The target was the bacterial mitomycin resistance protein.

Target sequence: MNPAKVDRKHLLHLTDLPNVGPACEKDLQRIGIRVAAQLRGRDAYDMYAQLCLRTGVLHDPCVIDVFLSITRFMQGEAPRPWWAFSAERKATLASEAPLSLG

Starting nanobody, numbered sequentially along the chain: EVQLVESGGRLVRTGGSLRLSCAASGFTLRNYLVGWFRQAPGKEREVVAAIYWSNGRAWHADFVKGRFTISRDNAKNTVYLQMNSLKPEDTAVYYCAAFDLTIDRSSPSDGLYWGQGTQVTVSS

Here is the predicted structure of the unmutated complex.
């Protein structure tokens, strides 16, 4: 659903979540999420890895951004478009790592 | 130079065990999704198991149902696939791959690294 139209009090279907269309609903169902309440306590990066395994393909990393948007929304944050999370994903994943291969 | 190198593939009997290794050199795997894939002759490549390097959480395909275990060794920058109760249908070339989750979708496969593969053959 368009994040601007999301109503937190009326989450009857997964498609009532921000950024979730029919294709994303199917992807969520593939990883065992059938209702919005099941997103509580879930980690977007774990959900992405599970989706890749269940579908047998490496999905576009923007799927992580969609999963961030819905997990944060279920934690109480306002609904936001998925692209608002792309810079955060890249920064989080690009944070300091030991370089010890020399 | 950035490389993934698989090792440990060989011929084993049905019911046997085998451990595959995937060593990364030239970079760290901290921000990567790392997976084991396999391809049997005339079939498409399929995901066997995946591990998120940063937190060590792992997932396995249903068709390996508790027989295979992916793991990692942070100190050695290495991912393993422990394969138990091997069956003839497990015969394939096994590949490891690392996918940089910091890339943009508009970038092609620049963040994707594949090993050369290691052959596993399970005899009846």

All structures and binding outcomes here are computed predictions, plausible perhaps, but not measured.

## Trial 1: R30G/N31W

Both mutations fell in CDR1, where R30 grazed target E96 and N31 rested against target L93. The variant scored below the starting design, which remained the running best. It could not be placed reliably on the target, so its contacts offered no explanation, and neither mutation could be singled out.

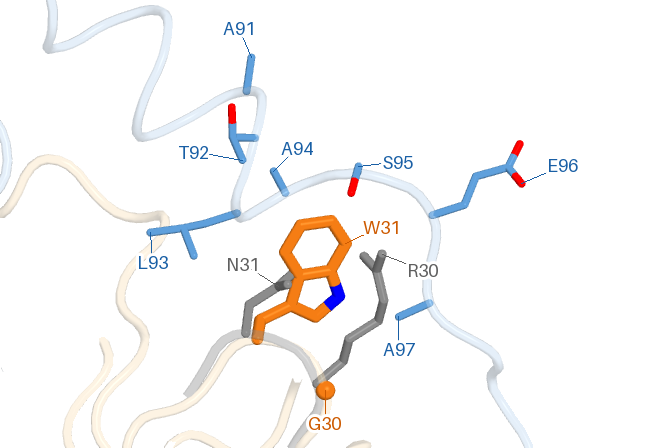
R30G/N31W, laid onto the earlier design's pose near target L93, A94 and E96, with old side chains gray, new ones orange and target residues blue. In every panel, a dashed line is a polar contact in that particular model; only those that persist from model to model count as bonds in the text.

## Trial 2: L101W

Tryptophan replaced CDR3 residue L101, which lay against target Y48 and L93 and made a backbone hydrogen bond to target R89. The mutation was expected to reduce affinity and was dropped. No dependable complex emerged, possibly because the indole ring was too large for the space leucine filled.

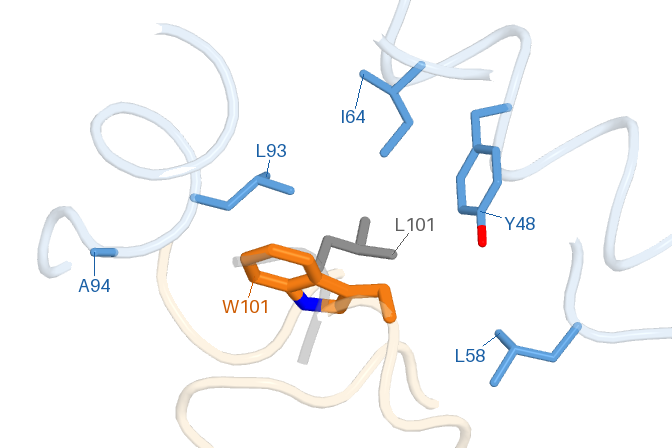
L101W with target Y48, I64 and L93.

## Trial 3: F99A

F99, also in CDR3, touched target L58 and P61 and was shortened to alanine. This design scored above the start and became the running best. A99 kept only the L58 contact, while binder R105 gained a hydrogen bond to the backbone of target L58. Removing the ring may have let CDR3 settle closer, although binder D104 also came near the like charge of target D65.

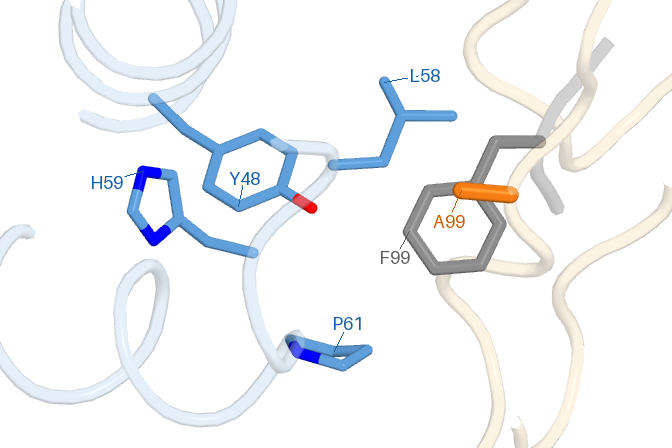
F99A with target L58, H59 and P61.

## Trial 4: R105V

Valine replaced CDR3 residue R105, which hydrogen-bonded to the backbone of target L58 and H59 and lay along D60 and P61. The variant scored far below the running best and was discarded. Its binding mode was uncertain, but a purely nonpolar side chain may have been a poor match for backbone polar groups and the acidic target D60.

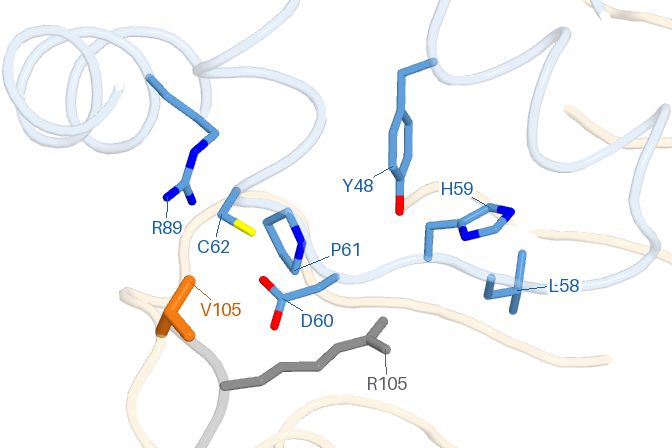
R105V, laid onto the earlier design's pose, with target L58, H59, D60 and P61.

## Trial 5: L33V/I103W

L33 in CDR1 contacted target Y48 and C52, and I103 in CDR3 made a backbone hydrogen bond to target R89. Together, the mutations were expected to reduce affinity sharply, and neither was kept. The variant had no reliable placement. Valine may have underfilled its site, or tryptophan may have displaced the CDR3 backbone; the trial could not separate these possibilities.

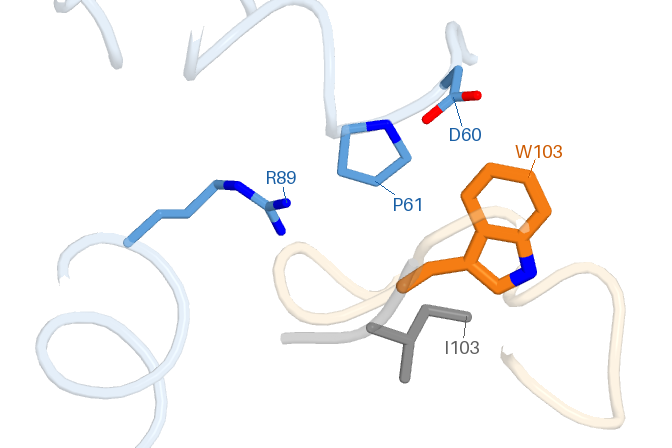
I103W with target D60, P61 and R89.

## Trial 6: L33F

Binder L33, still against target Y48 and C52, was changed to phenylalanine. The result scored far above the running best and replaced it. F33 retained both contacts and also reached target A49 and L58, suggesting that the ring filled this hydrophobic patch more completely. Elsewhere, binder R57 gained a salt bridge with target D43, and binder R105 lost its hydrogen bonds to the target backbone.

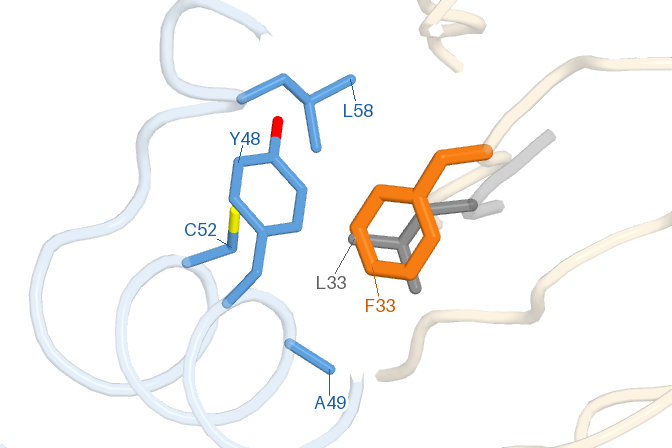
L33F with target Y48, A49, C52 and L58.

## Trial 7: N31A

In the L33F/F99A design, CDR1 residue N31 leaned on target A94. With alanine there, the design scored about level with the running best, which was retained. A31 only brushed target L93 and A94, and binder R105 regained its bond to the target L58 backbone. The asparagine amide apparently contributed little.

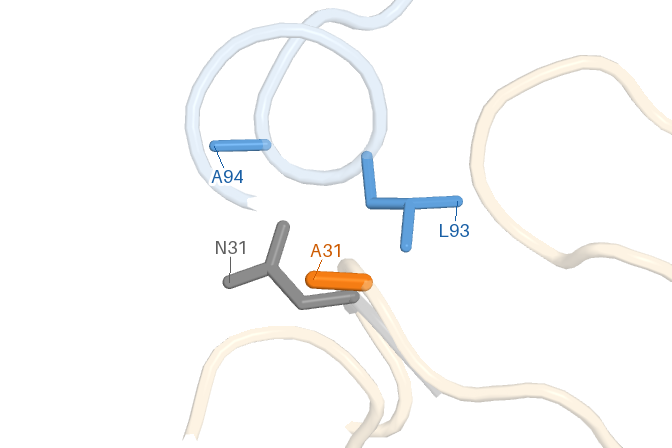
N31A with target L93 and A94.

## Trial 8: R57Q

Glutamine replaced R57, a CDR2 residue that formed a salt bridge with target D43. Predicted affinity was essentially unchanged, and arginine stayed. Q57 lost the salt bridge and touched the target's own L101, near its C-terminus. Either the charge pair was worth little or the new contact offset its loss.

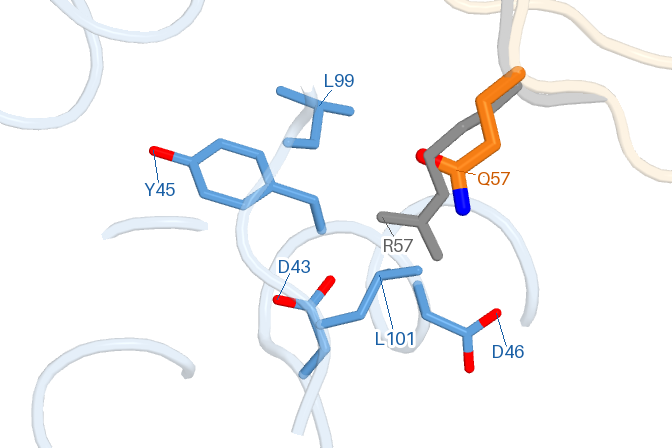
R57Q with target D43, D46 and L101.

## Trial 9: D104N

CDR3 residue D104 formed salt bridges with target R89 and K90 but also sat near the acidic target D65. Its neutral counterpart, asparagine, scored about the same and was not adopted. N104 hydrogen-bonded to R89, and binder R105 again bonded to the backbone of target L58 and H59. Relief from repulsion may have balanced the lost attraction.

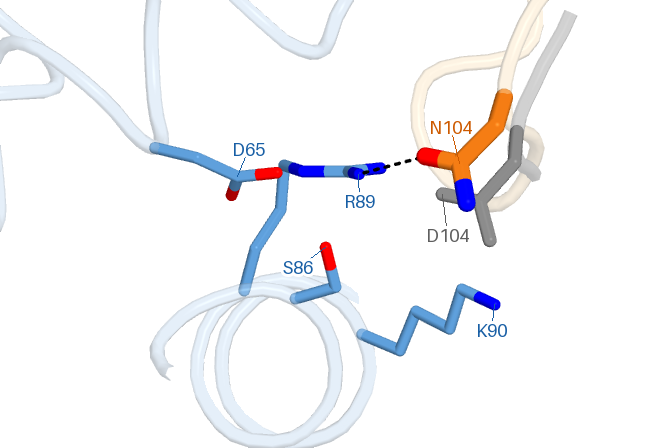
D104N with target D65, R89 and K90.

## Trial 10: N31G/S54H

N31 in CDR1 touched target A94, while S54 in CDR2 only skimmed target L93, S95 and E96. The pair of mutations was expected to enhance affinity, and both entered the running best. H54 settled against target L93, G31 made only slight contact with that residue, and binder R105 recovered its bond to the target L58 backbone. Better coverage of L93 by the histidine ring was a plausible cause, but neither mutation was tested alone.

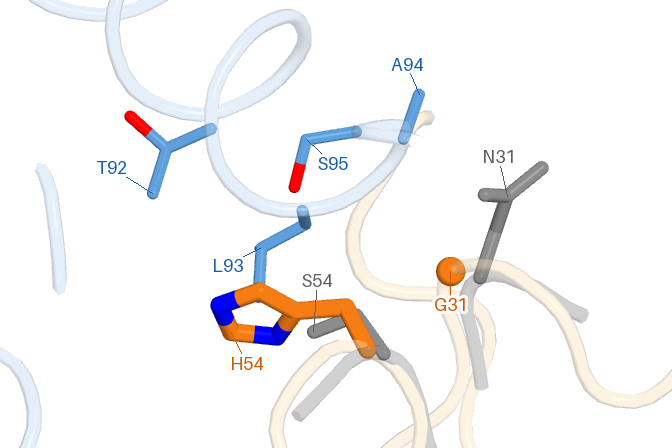
N31G/S54H with target L93, A94 and S95.

## Trial 11: F33Y/R57Q

Binder F33 lay among target Y48, A49, C52 and L58, and binder R57 now paired with target D43 and D46. The double mutant scored below the running best and was set aside. Y33 kept the same neighbors, whereas Q57 had no lasting target contact; new backbone hydrogen bonds from binder G31 and H54 did not compensate. Because R57Q alone had been neutral, the cost may have come from burying the tyrosine hydroxyl, although that earlier test used a different background.

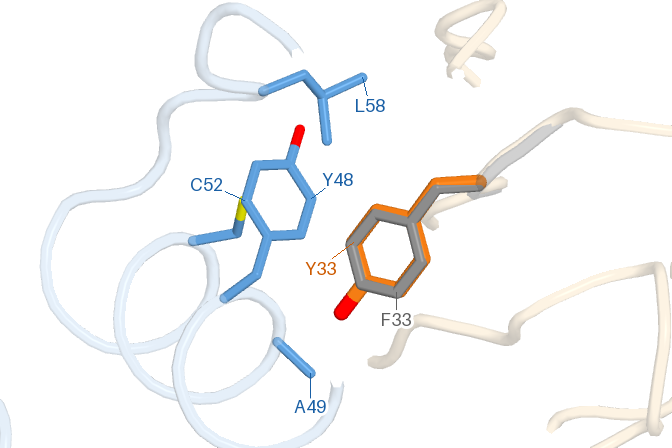
F33Y with target Y48, A49, C52 and L58.

## Trial 12: T102S

This mutation removed a methyl group from CDR3 residue T102, which contacted target L93 and A94. Expected affinity held steady, and threonine was retained. S102 only grazed target R89, K90 and L93, and binder R105 lost its bond to the target backbone. New hydrogen bonds from binder W53 and N74 to target E96 may have made up the difference.

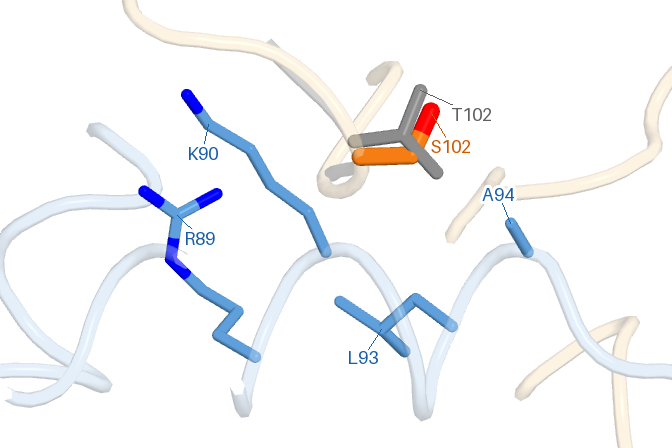
T102S with target R89, K90, L93 and A94.

## Trial 13: A97G

Binder A97, at the base of CDR3, had only marginal contact with target L58. Glycine scored on a par with the running best and was not carried forward. G97 remained just as peripheral, while binder W114 reached target L58 and binder N74 bonded to target E96. The alanine methyl group seemed to matter little.

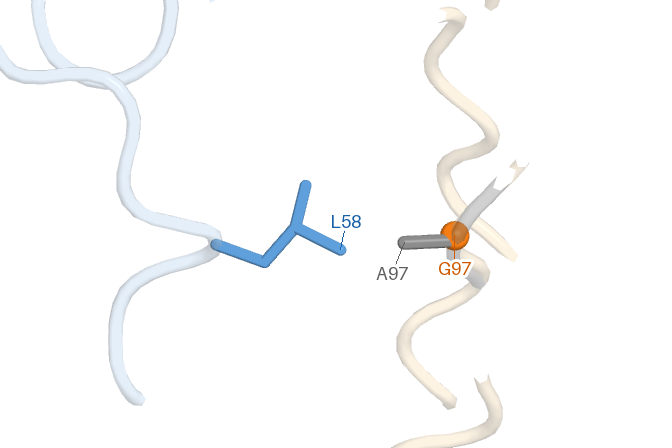
A97G with target L58.

## Trial 14: Y52W/N55H

In CDR2, Y52 hydrogen-bonded to the backbone of target Y45 and lay against Y45 and L93, while N55 had no persistent target contact. The variant scored far below the running best and was dropped. W52 kept those interactions and added target Y48 and I64, while H55 remained unengaged. Binder L101 exchanged target L93 for I64, hinting that the larger ring crowded it. The contacts did not clearly explain so large a loss, however, and neither mutation was isolated.

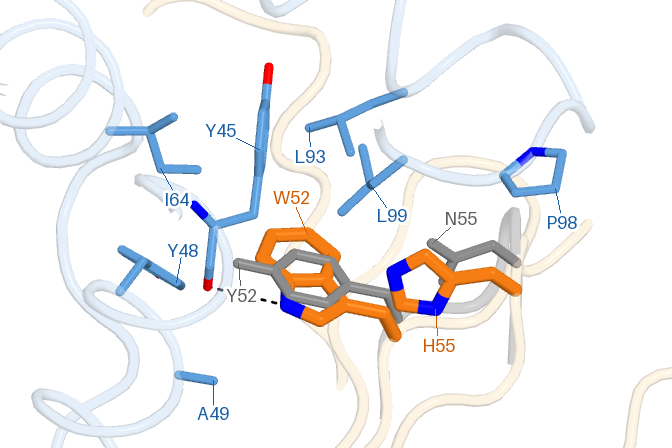
Y52W/N55H with target Y45, Y48, I64 and L93.

## Trial 15: R105T

Threonine replaced binder R105, which bonded to the target L58 backbone and ran alongside D60 and P61. No appreciable change in affinity was expected, so the running best stood. T105 still touched both D60 and P61 and formed a hydrogen bond to D60. Since the similarly shaped valine had fared far worse, polarity may have mattered more here than length or charge, though valine was tried in an earlier design.

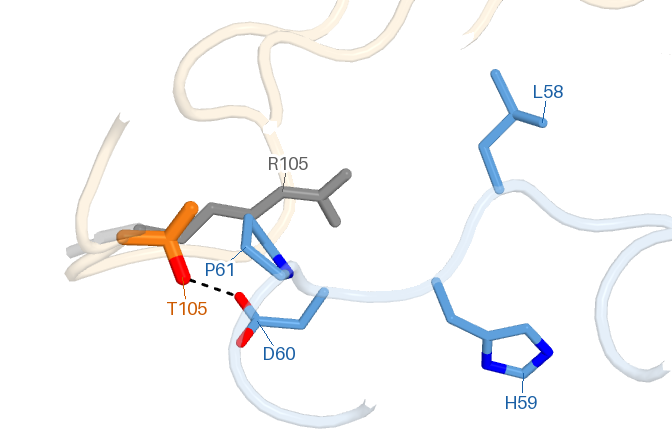
R105T with target L58, D60 and P61.

## Trial 16: G56S/L101D

G56 in CDR2 made no consistent target contact, whereas binder L101 sat among target Y48, P61 and L93, with a backbone hydrogen bond to R89. This combination was expected to reduce affinity greatly and was rejected. No trustworthy complex was predicted. Placing a carboxylate in a hydrophobic site was the likelier cause, though an effect of G56S could not be excluded.

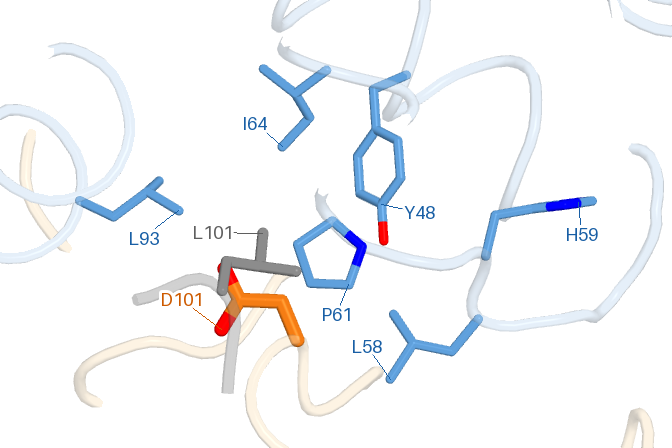
L101D with target Y48, P61 and L93.

## Final design and target preferences

The best design overall carried N31G/L33F/S54H/F99A. It scored far above the start, and its interface was predicted with confidence.

Final sequence: EVQLVESGGRLVRTGGSLRLSCAASGFTLRGYFVGWFRQAPGKEREVVAAIYWHNGRAWHADFVKGRFTISRDNAKNTVYLQMNSLKPEDTAVYYCAAADLTIDRSSPSDGLYWGQGTQVTVSS

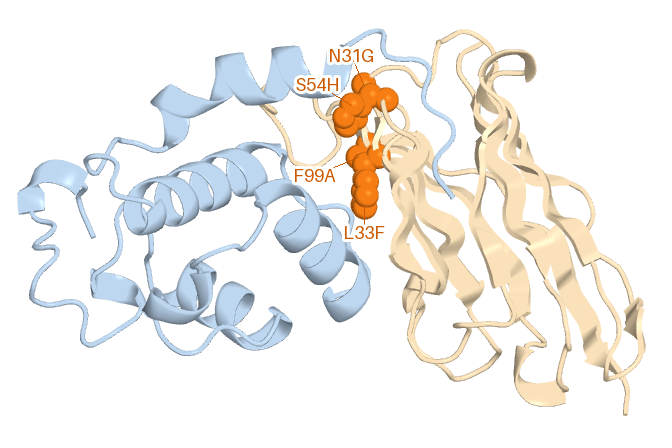
The final complex, with the target pale blue, the binder pale orange and the side chains that differ from the start as orange spheres.

The predictions favored hydrophobic side chains sized to fit the surface around target Y48, L58 and L93. On the binder, this meant phenylalanine at 33, a small alanine at 99 and leucine at 101. Binder Y52 and H54 also covered target L93, the histidine having been favored together with glycine at 31. Binder F37, V47, W59 and L112 supplied further contacts but were never varied.

The polar contacts appeared more tolerant. Binder position 57 accepted arginine or glutamine near target D43, position 104 aspartate or asparagine near target R89, and position 105 arginine or threonine near target D60. Trimming binder residues 31, 97 or 102 individually made little predicted difference.

The predictions disfavored tryptophan at binder position 101 and the nonpolar valine at 105. Paired mutations also argued, less directly, against a negative charge at 101, valine or tyrosine at 33, and tryptophan at 31, 52 or 103.